The target was a bacterial PIN domain ribonuclease of the VapC toxin family.

Target sequence: MRYLLDTDTCIYLIKKQSPEIIEHFKSHKISAVAVSIISYFELEYGVRNSDSVRQNKAALNKFIDSIHLIGMDRLAADSSALIRAELKKKGTSIGPYDTFIAGIALSQNLILVSNNIREFERVEGLKIENWLE

Starting nanobody, numbered sequentially along the chain: QVQLVEYGGGSVQAGGYLRLSCVASGSNIGYYDMGWYRQAPGKERELVASITITGRINYADSVKGRFTISRDNAKNTVYLQMNSLKPEDTAVYYCAAEDILDPGYLYWGQGTQVTVSS

Backbone model:
């Protein structure tokens, strides 16, 4: 397992909004790619808050059931707490859900796939790829 | 888009065996849930066997213990081993593929005839 997708990248894949992201995704074995439980929470909330709940729920379930889902363990929680504390000291805090996603990625030495480079580059030691490029 | 071509159909006597192949092109089946369906004359198309990208397999009750589905992603091919064939297995067999990014949409092959005589 090599890559952790952020929430927005999952949306691009599920809604088929970027041929570039789809090509990148399919260029790897599906076993090399994961999604965090935090992104699942955000995606599920987005589905429940959408105008097309039934259709969006079916698409989300198919995607999530096909890909590795990573939970929050103690090492991920420790890494997330460190990130949050260090960014607070610098006055450069990122969103709390992004902090958890970054902590999961660091704790398992995964490359975070995100187009939100400006936020995530604040996290020291985090490897980031943007599949829109 | 994925394109599917079935091979291995034919005529066999009851108790015999056949092995069907479904060769995919245009896409890597590693991102597709795969299945075999069949349609006998005058009947609706029915699922025979399915295999997901994670390897979960399901069989119709009428074929359990006799048929085996497998996939070889390196060859972009899905197989159906059909043993202990019965006249009731006579049908056109179709390969089907479902992209994990496009749930509910099935790509179909052209079908291959299997005929089992008494």
């Amino acid at each position: 397992m090599r890559y952790l997708l952020d929430t927005d990248t999952c949306i691009y894949l599920i809604k088929k909004q970027s041929p570039e992201i789809i090509e990148h995704f399919k260029s790897h074995k599906i076993s090399a790619v994961a999604v965090s439980i935090i992104s699942y929470f955000e995606l599920e909330y987005g589905v429940r808050n959408s105008d097309s709940v039934r259709q969006n729920k079916a698409a989300l379930n198919k995607f999530i059931d096909s890909i590795h889902l990573i939970g929050m363990d103690r090492l991920a929680a420790d890494s997330s707490a460190l990130i949050r504390a260090e960014l607070k000291k610098k006055g450069t805090s990122i969103g709390p859900y992004d902090t958890f996603i970054a902590g999961i990625a660091l704790s398992q030495n995964l490359i975070l796939v995100s187009n939100n480079i400006r936020e995530f580059e604040r996290v020291e030691g985090l490897k980031i790829e943007n599949w829109l490029e | 888009q994925v394109q599917l071509v079935e091979y291995g159909g034919g005529s066999v006597q009851a108790g015999g065996y056949l092995r069907l192949s479904c060769v995919a092109s245009g896409s890597n089946i590693g991102y597709y849930d795969m299945g075999w369906y069949r349609q006998a004359p005058g009947k609706e198309r029915e699922l025979v066997a399915s295999i997901t990208i994670t390897g979960r397999i399901n069989y119709a009750d009428s074929v359990k213990g006799r048929f085996t589905i497998s996939r070889d992603n390196a060859k972009n091919t899905v197989y159906l081993q059909m043993n202990s064939l019965k006249p009731e297995d006579t049908a056109v067999y179709y390969c089907a593929a479902e992209d994990i990014l496009d749930p509910g949409y099935l790509y179909w092959g052209q079908g291959t005839q299997v005929t089992v005589s008494s």

All structures and binding effects described here were predicted, and none was measured.

Round 1 made the replacement T54R in the binder's CDR2, which raised predicted affinity with the starting design as the baseline. The start had no reliable binding position, whereas Arg54 now rested against target Ser66, perhaps helped by its longer reach. This variant became the template, the best design so far on which further replacements were made.

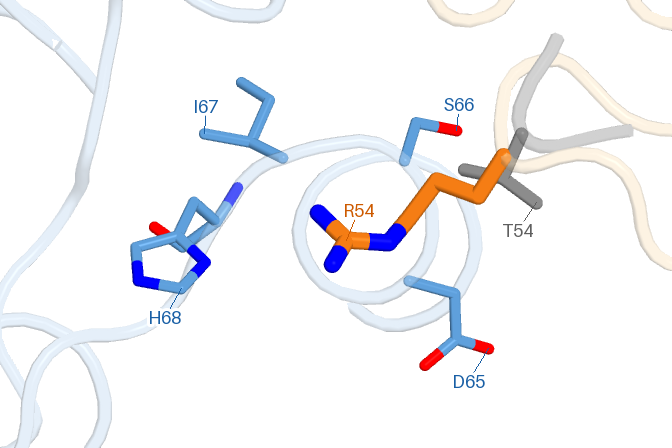
T54R is shown near target Asp65, Ser66, Ile67 and His68, with the old side chain gray, the new one orange and target residues blue. These views use one predicted model apiece and draw its polar contacts as dashes; some don't hold up in repeat predictions, and the text doesn't count them.

In round 2, in the presence of R54Q+E98D, predicted binding appeared greatly diminished. In the template, Arg54 lay against target Ser66 and CDR3 Glu98 formed a salt bridge with target Lys62, but the variant could not be placed reliably. Either shorter side chain may have fallen short of its partner, and neither was kept.

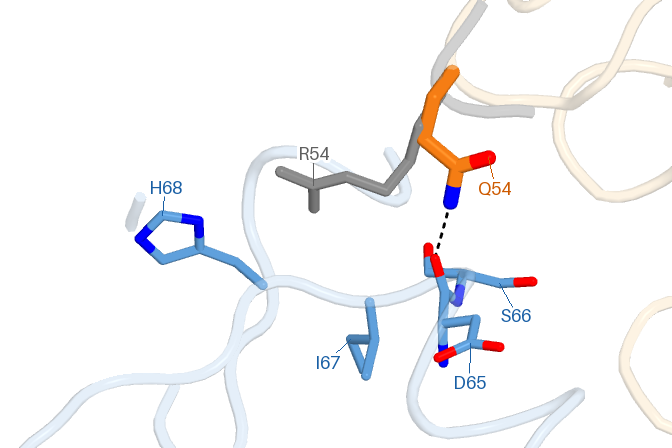
R54Q is shown beside target Asp65, Ser66, Ile67 and His68.

In round 3, the I100M variant's computed affinity improved over the template. In CDR3, Ile100 had touched target Phe25 and Ser66, and Met100 also reached target Ile30 and Phe63. The flexible, unbranched methionine probably fitted this largely hydrophobic patch better. Binder Arg54 also gained a hydrogen bond to the backbone of target Ile67. I100M was carried forward.

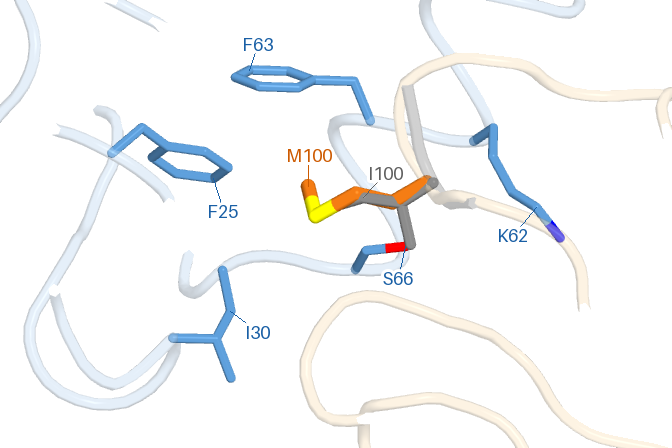
I100M is shown among target Phe25, Ile30, Phe63 and Ser66.

With the template as the baseline, D33S in round 4 lowered predicted affinity. Asp33 in CDR1 had formed a salt bridge with target Lys62, while the neutral serine made no lasting contact. Loss of the charge pair was the likely cost, and Asp33 stayed.

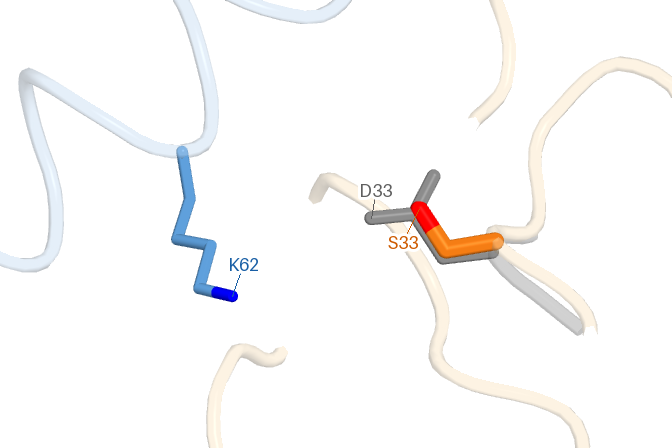
D33S is shown with target Lys62.

With I53Y+L101E present in round 5, modelled binding appeared much weaker. CDR2 Ile53 had packed against target Ile30 and Ser66. CDR3 Leu101 had sat against target Leu13, Ile22 and Phe63, its backbone hydrogen-bonded to target Lys16. No dependable complex emerged for the variant, and it was dropped. A charge on that hydrophobic surface, a bulky ring at binder position 53, or both could have been responsible.

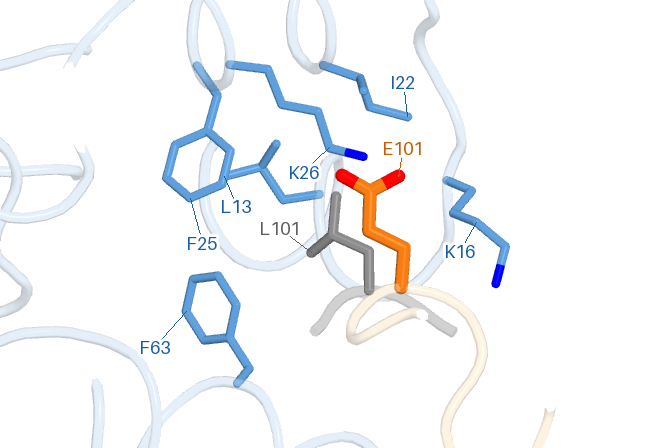
L101E is overlaid on the template's pose near target Leu13, Lys16, Ile22 and Phe63.

In round 6, the Y31L variant's computed affinity declined relative to the template. CDR1 Tyr31 had contacted target Phe25, Lys26 and Ile30 and hydrogen-bonded to the backbone of target Phe25 and His28. Leucine kept only the packing against Lys26 and Ile30, suggesting that a ring covered this surface better. Elsewhere, binder Arg54 gained a hydrogen bond to target His68, but binder Leu101 lost touch with target Ile22. The template stood.

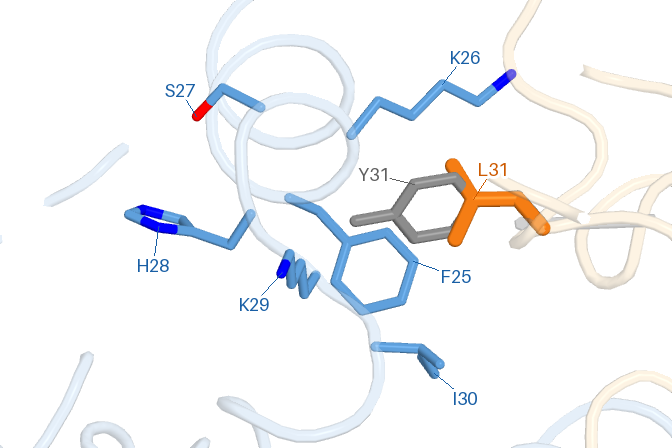
Y31L is shown against target Phe25, Lys26, His28 and Ile30.

Against the template, P103S in round 7 reduced expected affinity. CDR3 Pro103 had leaned on Ala59 and Lys62 in a target helix, and serine retained only Lys62. The backbone hydrogen bond from binder Leu101 to target Lys16 also disappeared, so the rigid proline may have helped shape the loop. It was retained.

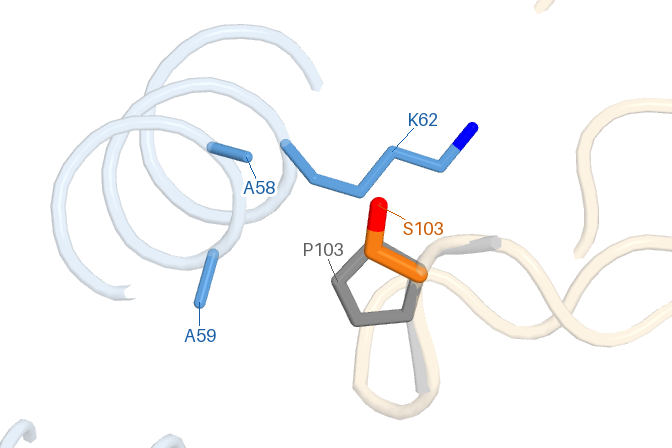
P103S is shown next to target Ala58, Ala59 and Lys62.

In the presence of R56S in round 8, predicted binding appeared essentially unaffected. Neither arginine nor serine at this CDR2 position engaged the target consistently, which probably explained the tolerance. Binder Arg54 picked up packing against target Ile67 without evident benefit, and the replacement was not adopted.

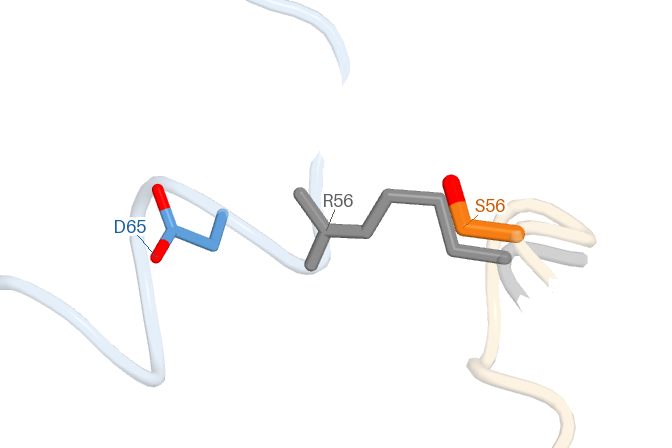
R56S is shown with target Asp65.

In round 9, the D99Y+L101G variant's computed affinity fell far below the template's. The replacements removed the charge by which binder Asp99 had paired with target Lys26, along with the leucine side chain that had met target Leu13, Ile22 and Phe63. The variant had no trustworthy placement and was discarded. The effects could not be separated, although removing Leu101 had now twice accompanied a large drop.

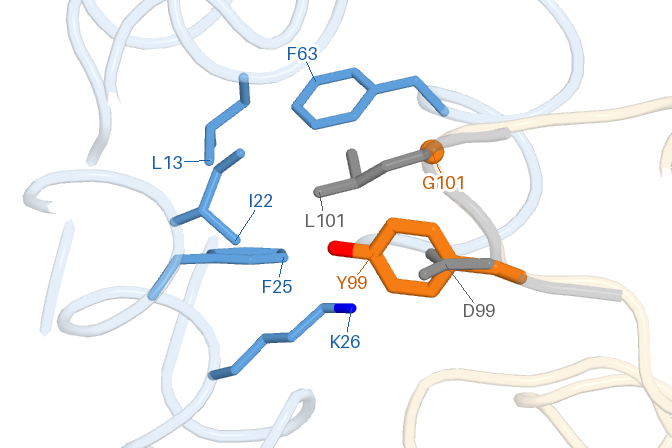
D99Y+L101G is overlaid on the template's pose near target Leu13, Ile22, Lys26 and Phe63.

Round 10 tried Y32F, which kept predicted affinity near the template's baseline. CDR1 Tyr32 had only grazed target Lys26, and phenylalanine made no persistent contact, so the hydroxyl seemed to contribute little. The template kept Tyr32.

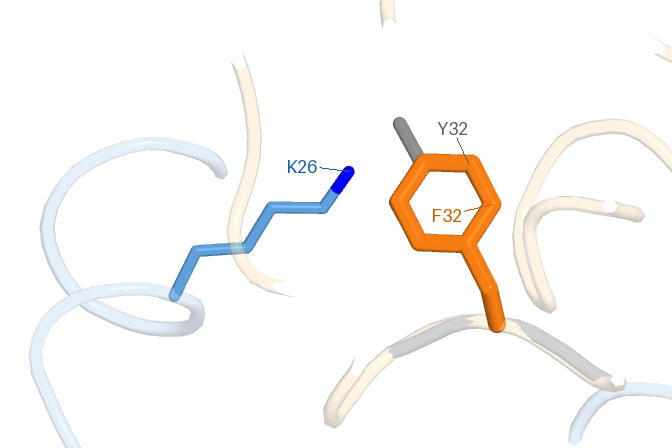
Y32F is shown near target Lys26.

With the reversion R54T in round 11, modelled binding appeared diminished. Threonine still touched target Ser66 but lacked arginine's hydrogen bond to the backbone of target Ile67, which pointed to the value of a long donor side chain. Unlike the start, this variant held a defined position, evidently thanks to Met100. Arg54 stayed in the template.

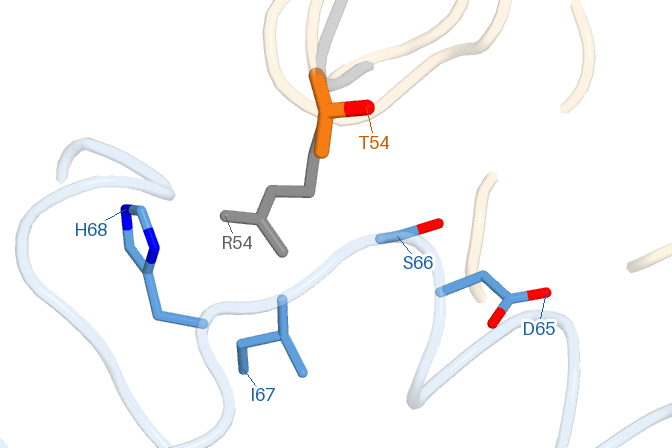
R54T is shown alongside target Asp65, Ser66, Ile67 and His68.

In round 12, the Y31F+N58K variant's computed affinity rose above the template's. Binder Phe31 kept the packing against target Phe25, Lys26 and Ile30 but gave up tyrosine's hydrogen bonds to the target backbone. Position 58 in CDR2 had no stable contact before or after. The contacts did not explain the gain, and neither replacement could be credited alone. Both entered the template.

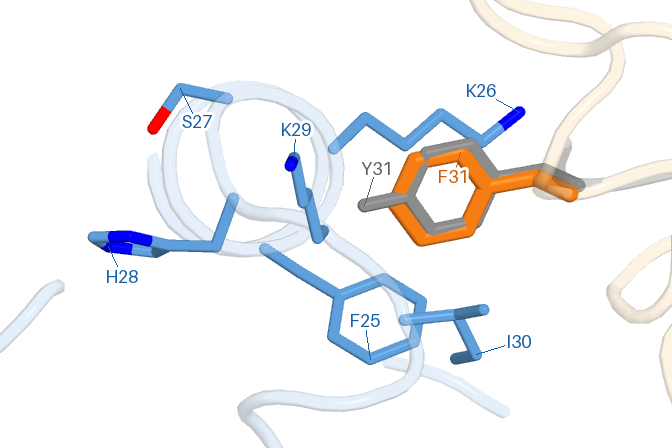
Y31F is shown against target Phe25, Lys26, His28 and Ile30.

Relative to the new template, D33E+I53Y in round 13 sharply lowered predicted affinity. Binder Asp33 had paired with target Lys62 and binder Ile53 had fitted against target Ile30 and Ser66, whereas the variant's placement was uncertain. Glutamate preserved the charge, and I53Y had also featured in round 5, so crowding by tyrosine was plausible, though never tested alone. The pair was rejected.

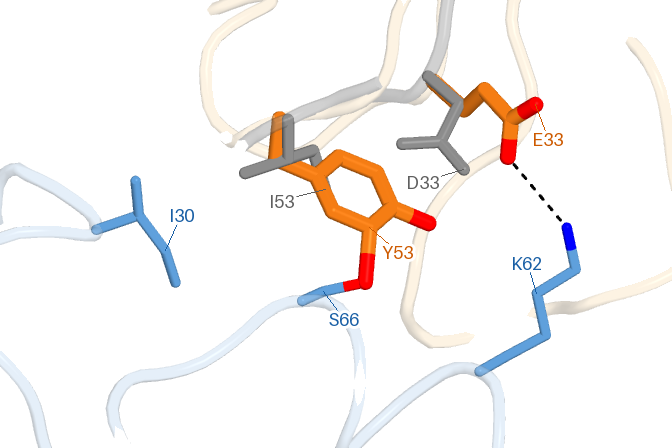
D33E+I53Y is shown with target Ile30, Lys62 and Ser66.

In the presence of G30E+Y105L in round 14, predicted binding appeared enhanced. The binder's Gly30 in CDR1 had only brushed the target's Ile30, while glutamate lay against both that residue and target Lys29. CDR3 position 105 made no sustained contact with either side chain. The added packing may have helped, but no salt bridge was seen and an indirect effect of Y105L remained possible. Both were carried forward.

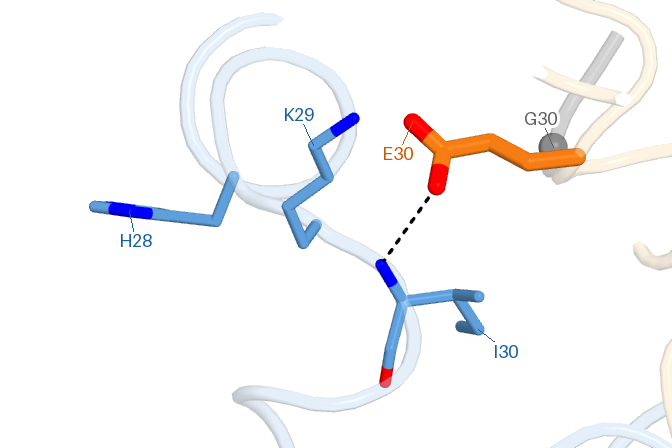
G30E is shown beside target His28, Lys29 and Ile30.

In round 15, the I53Q variant's computed affinity declined steeply from the template's. Glutamine traded isoleucine's packing against target Ile30 and Ser66 for a hydrogen bond to Ser66. Binder Glu30 also lost its packing with target Lys29, as did binder Arg54 with target Ser66. A polar bond apparently could not substitute for a compact hydrophobic fit, and Ile53 was kept.

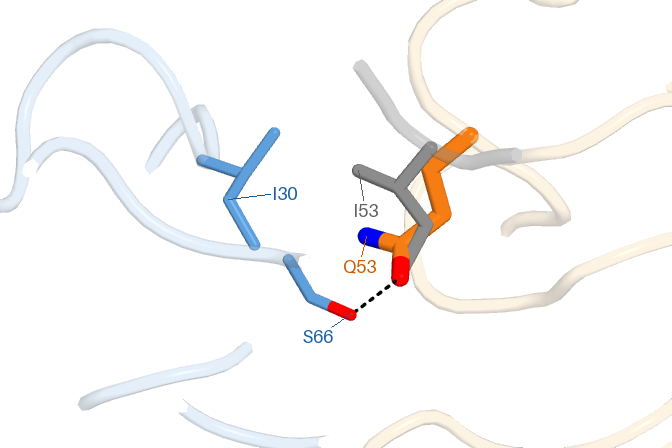
I53Q is shown with target Ile30 and Ser66.

With the template as the baseline, F31Y+R56E in round 16 lowered expected affinity. The restored tyrosine hydrogen-bonded to the backbone of target Lys26 and His28 and still touched Lys26 and Ile30, but it lost phenylalanine's contact with target Phe25. Binder position 56 remained without regular contact. The lost packing may have mattered, or the new negative charge may have been unfavorable near target Asp65. Neither replacement was kept.

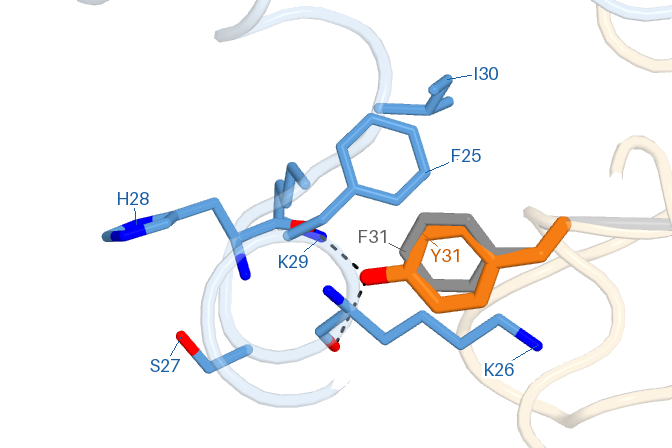
F31Y is shown against target Phe25, Lys26, His28 and Ile30.

The best design overall came from round 14 and carried G30E+Y31F+T54R+N58K+I100M+Y105L. It was predicted to bind far better than the start, with a confidently modelled interface.

Final sequence: QVQLVEYGGGSVQAGGYLRLSCVASGSNIEFYDMGWYRQAPGKERELVASITIRGRIKYADSVKGRFTISRDNAKNTVYLQMNSLKPEDTAVYYCAAEDMLDPGLLYWGQGTQVTVSS

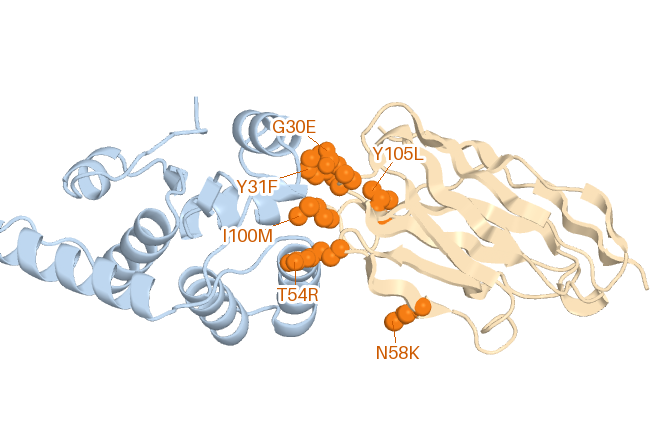
The whole final complex is shown with the target pale blue, the binder pale orange and the side chains that differ from the start as orange spheres.

The predictions favored a binder that covered the target's hydrophobic surface with well-fitting nonpolar side chains. Flexible Met100 spanned target Phe25, Ile30, Phe63 and Ser66, and Leu101 met target Leu13, Ile22, Phe25 and Phe63. Compact Ile53 sat against target Ile30 and Ser66, while an aromatic ring at binder position 31 covered target Phe25, Lys26 and Ile30.

Around this core, the favored design paired acids with the target's lysines: binder Asp33 and Glu98 with Lys62, Asp99 with Lys26, and Asp102 with Lys16. The binder's long Arg54 hydrogen-bonded to target His68 and the backbone of Ile67, its Pro103 rested on target Ala59 and Lys62, and its Glu30 added packing at target Lys29 and Ile30. Binder positions 32 and 56 tolerated phenylalanine and serine, respectively. The predictions argued against leucine at binder position 31, serine at 33 or 103, glutamine at 53 and threonine at 54. On the less direct evidence of paired replacements, they also disfavored tyrosine at 53 and disturbing Glu98, Asp99 or Leu101.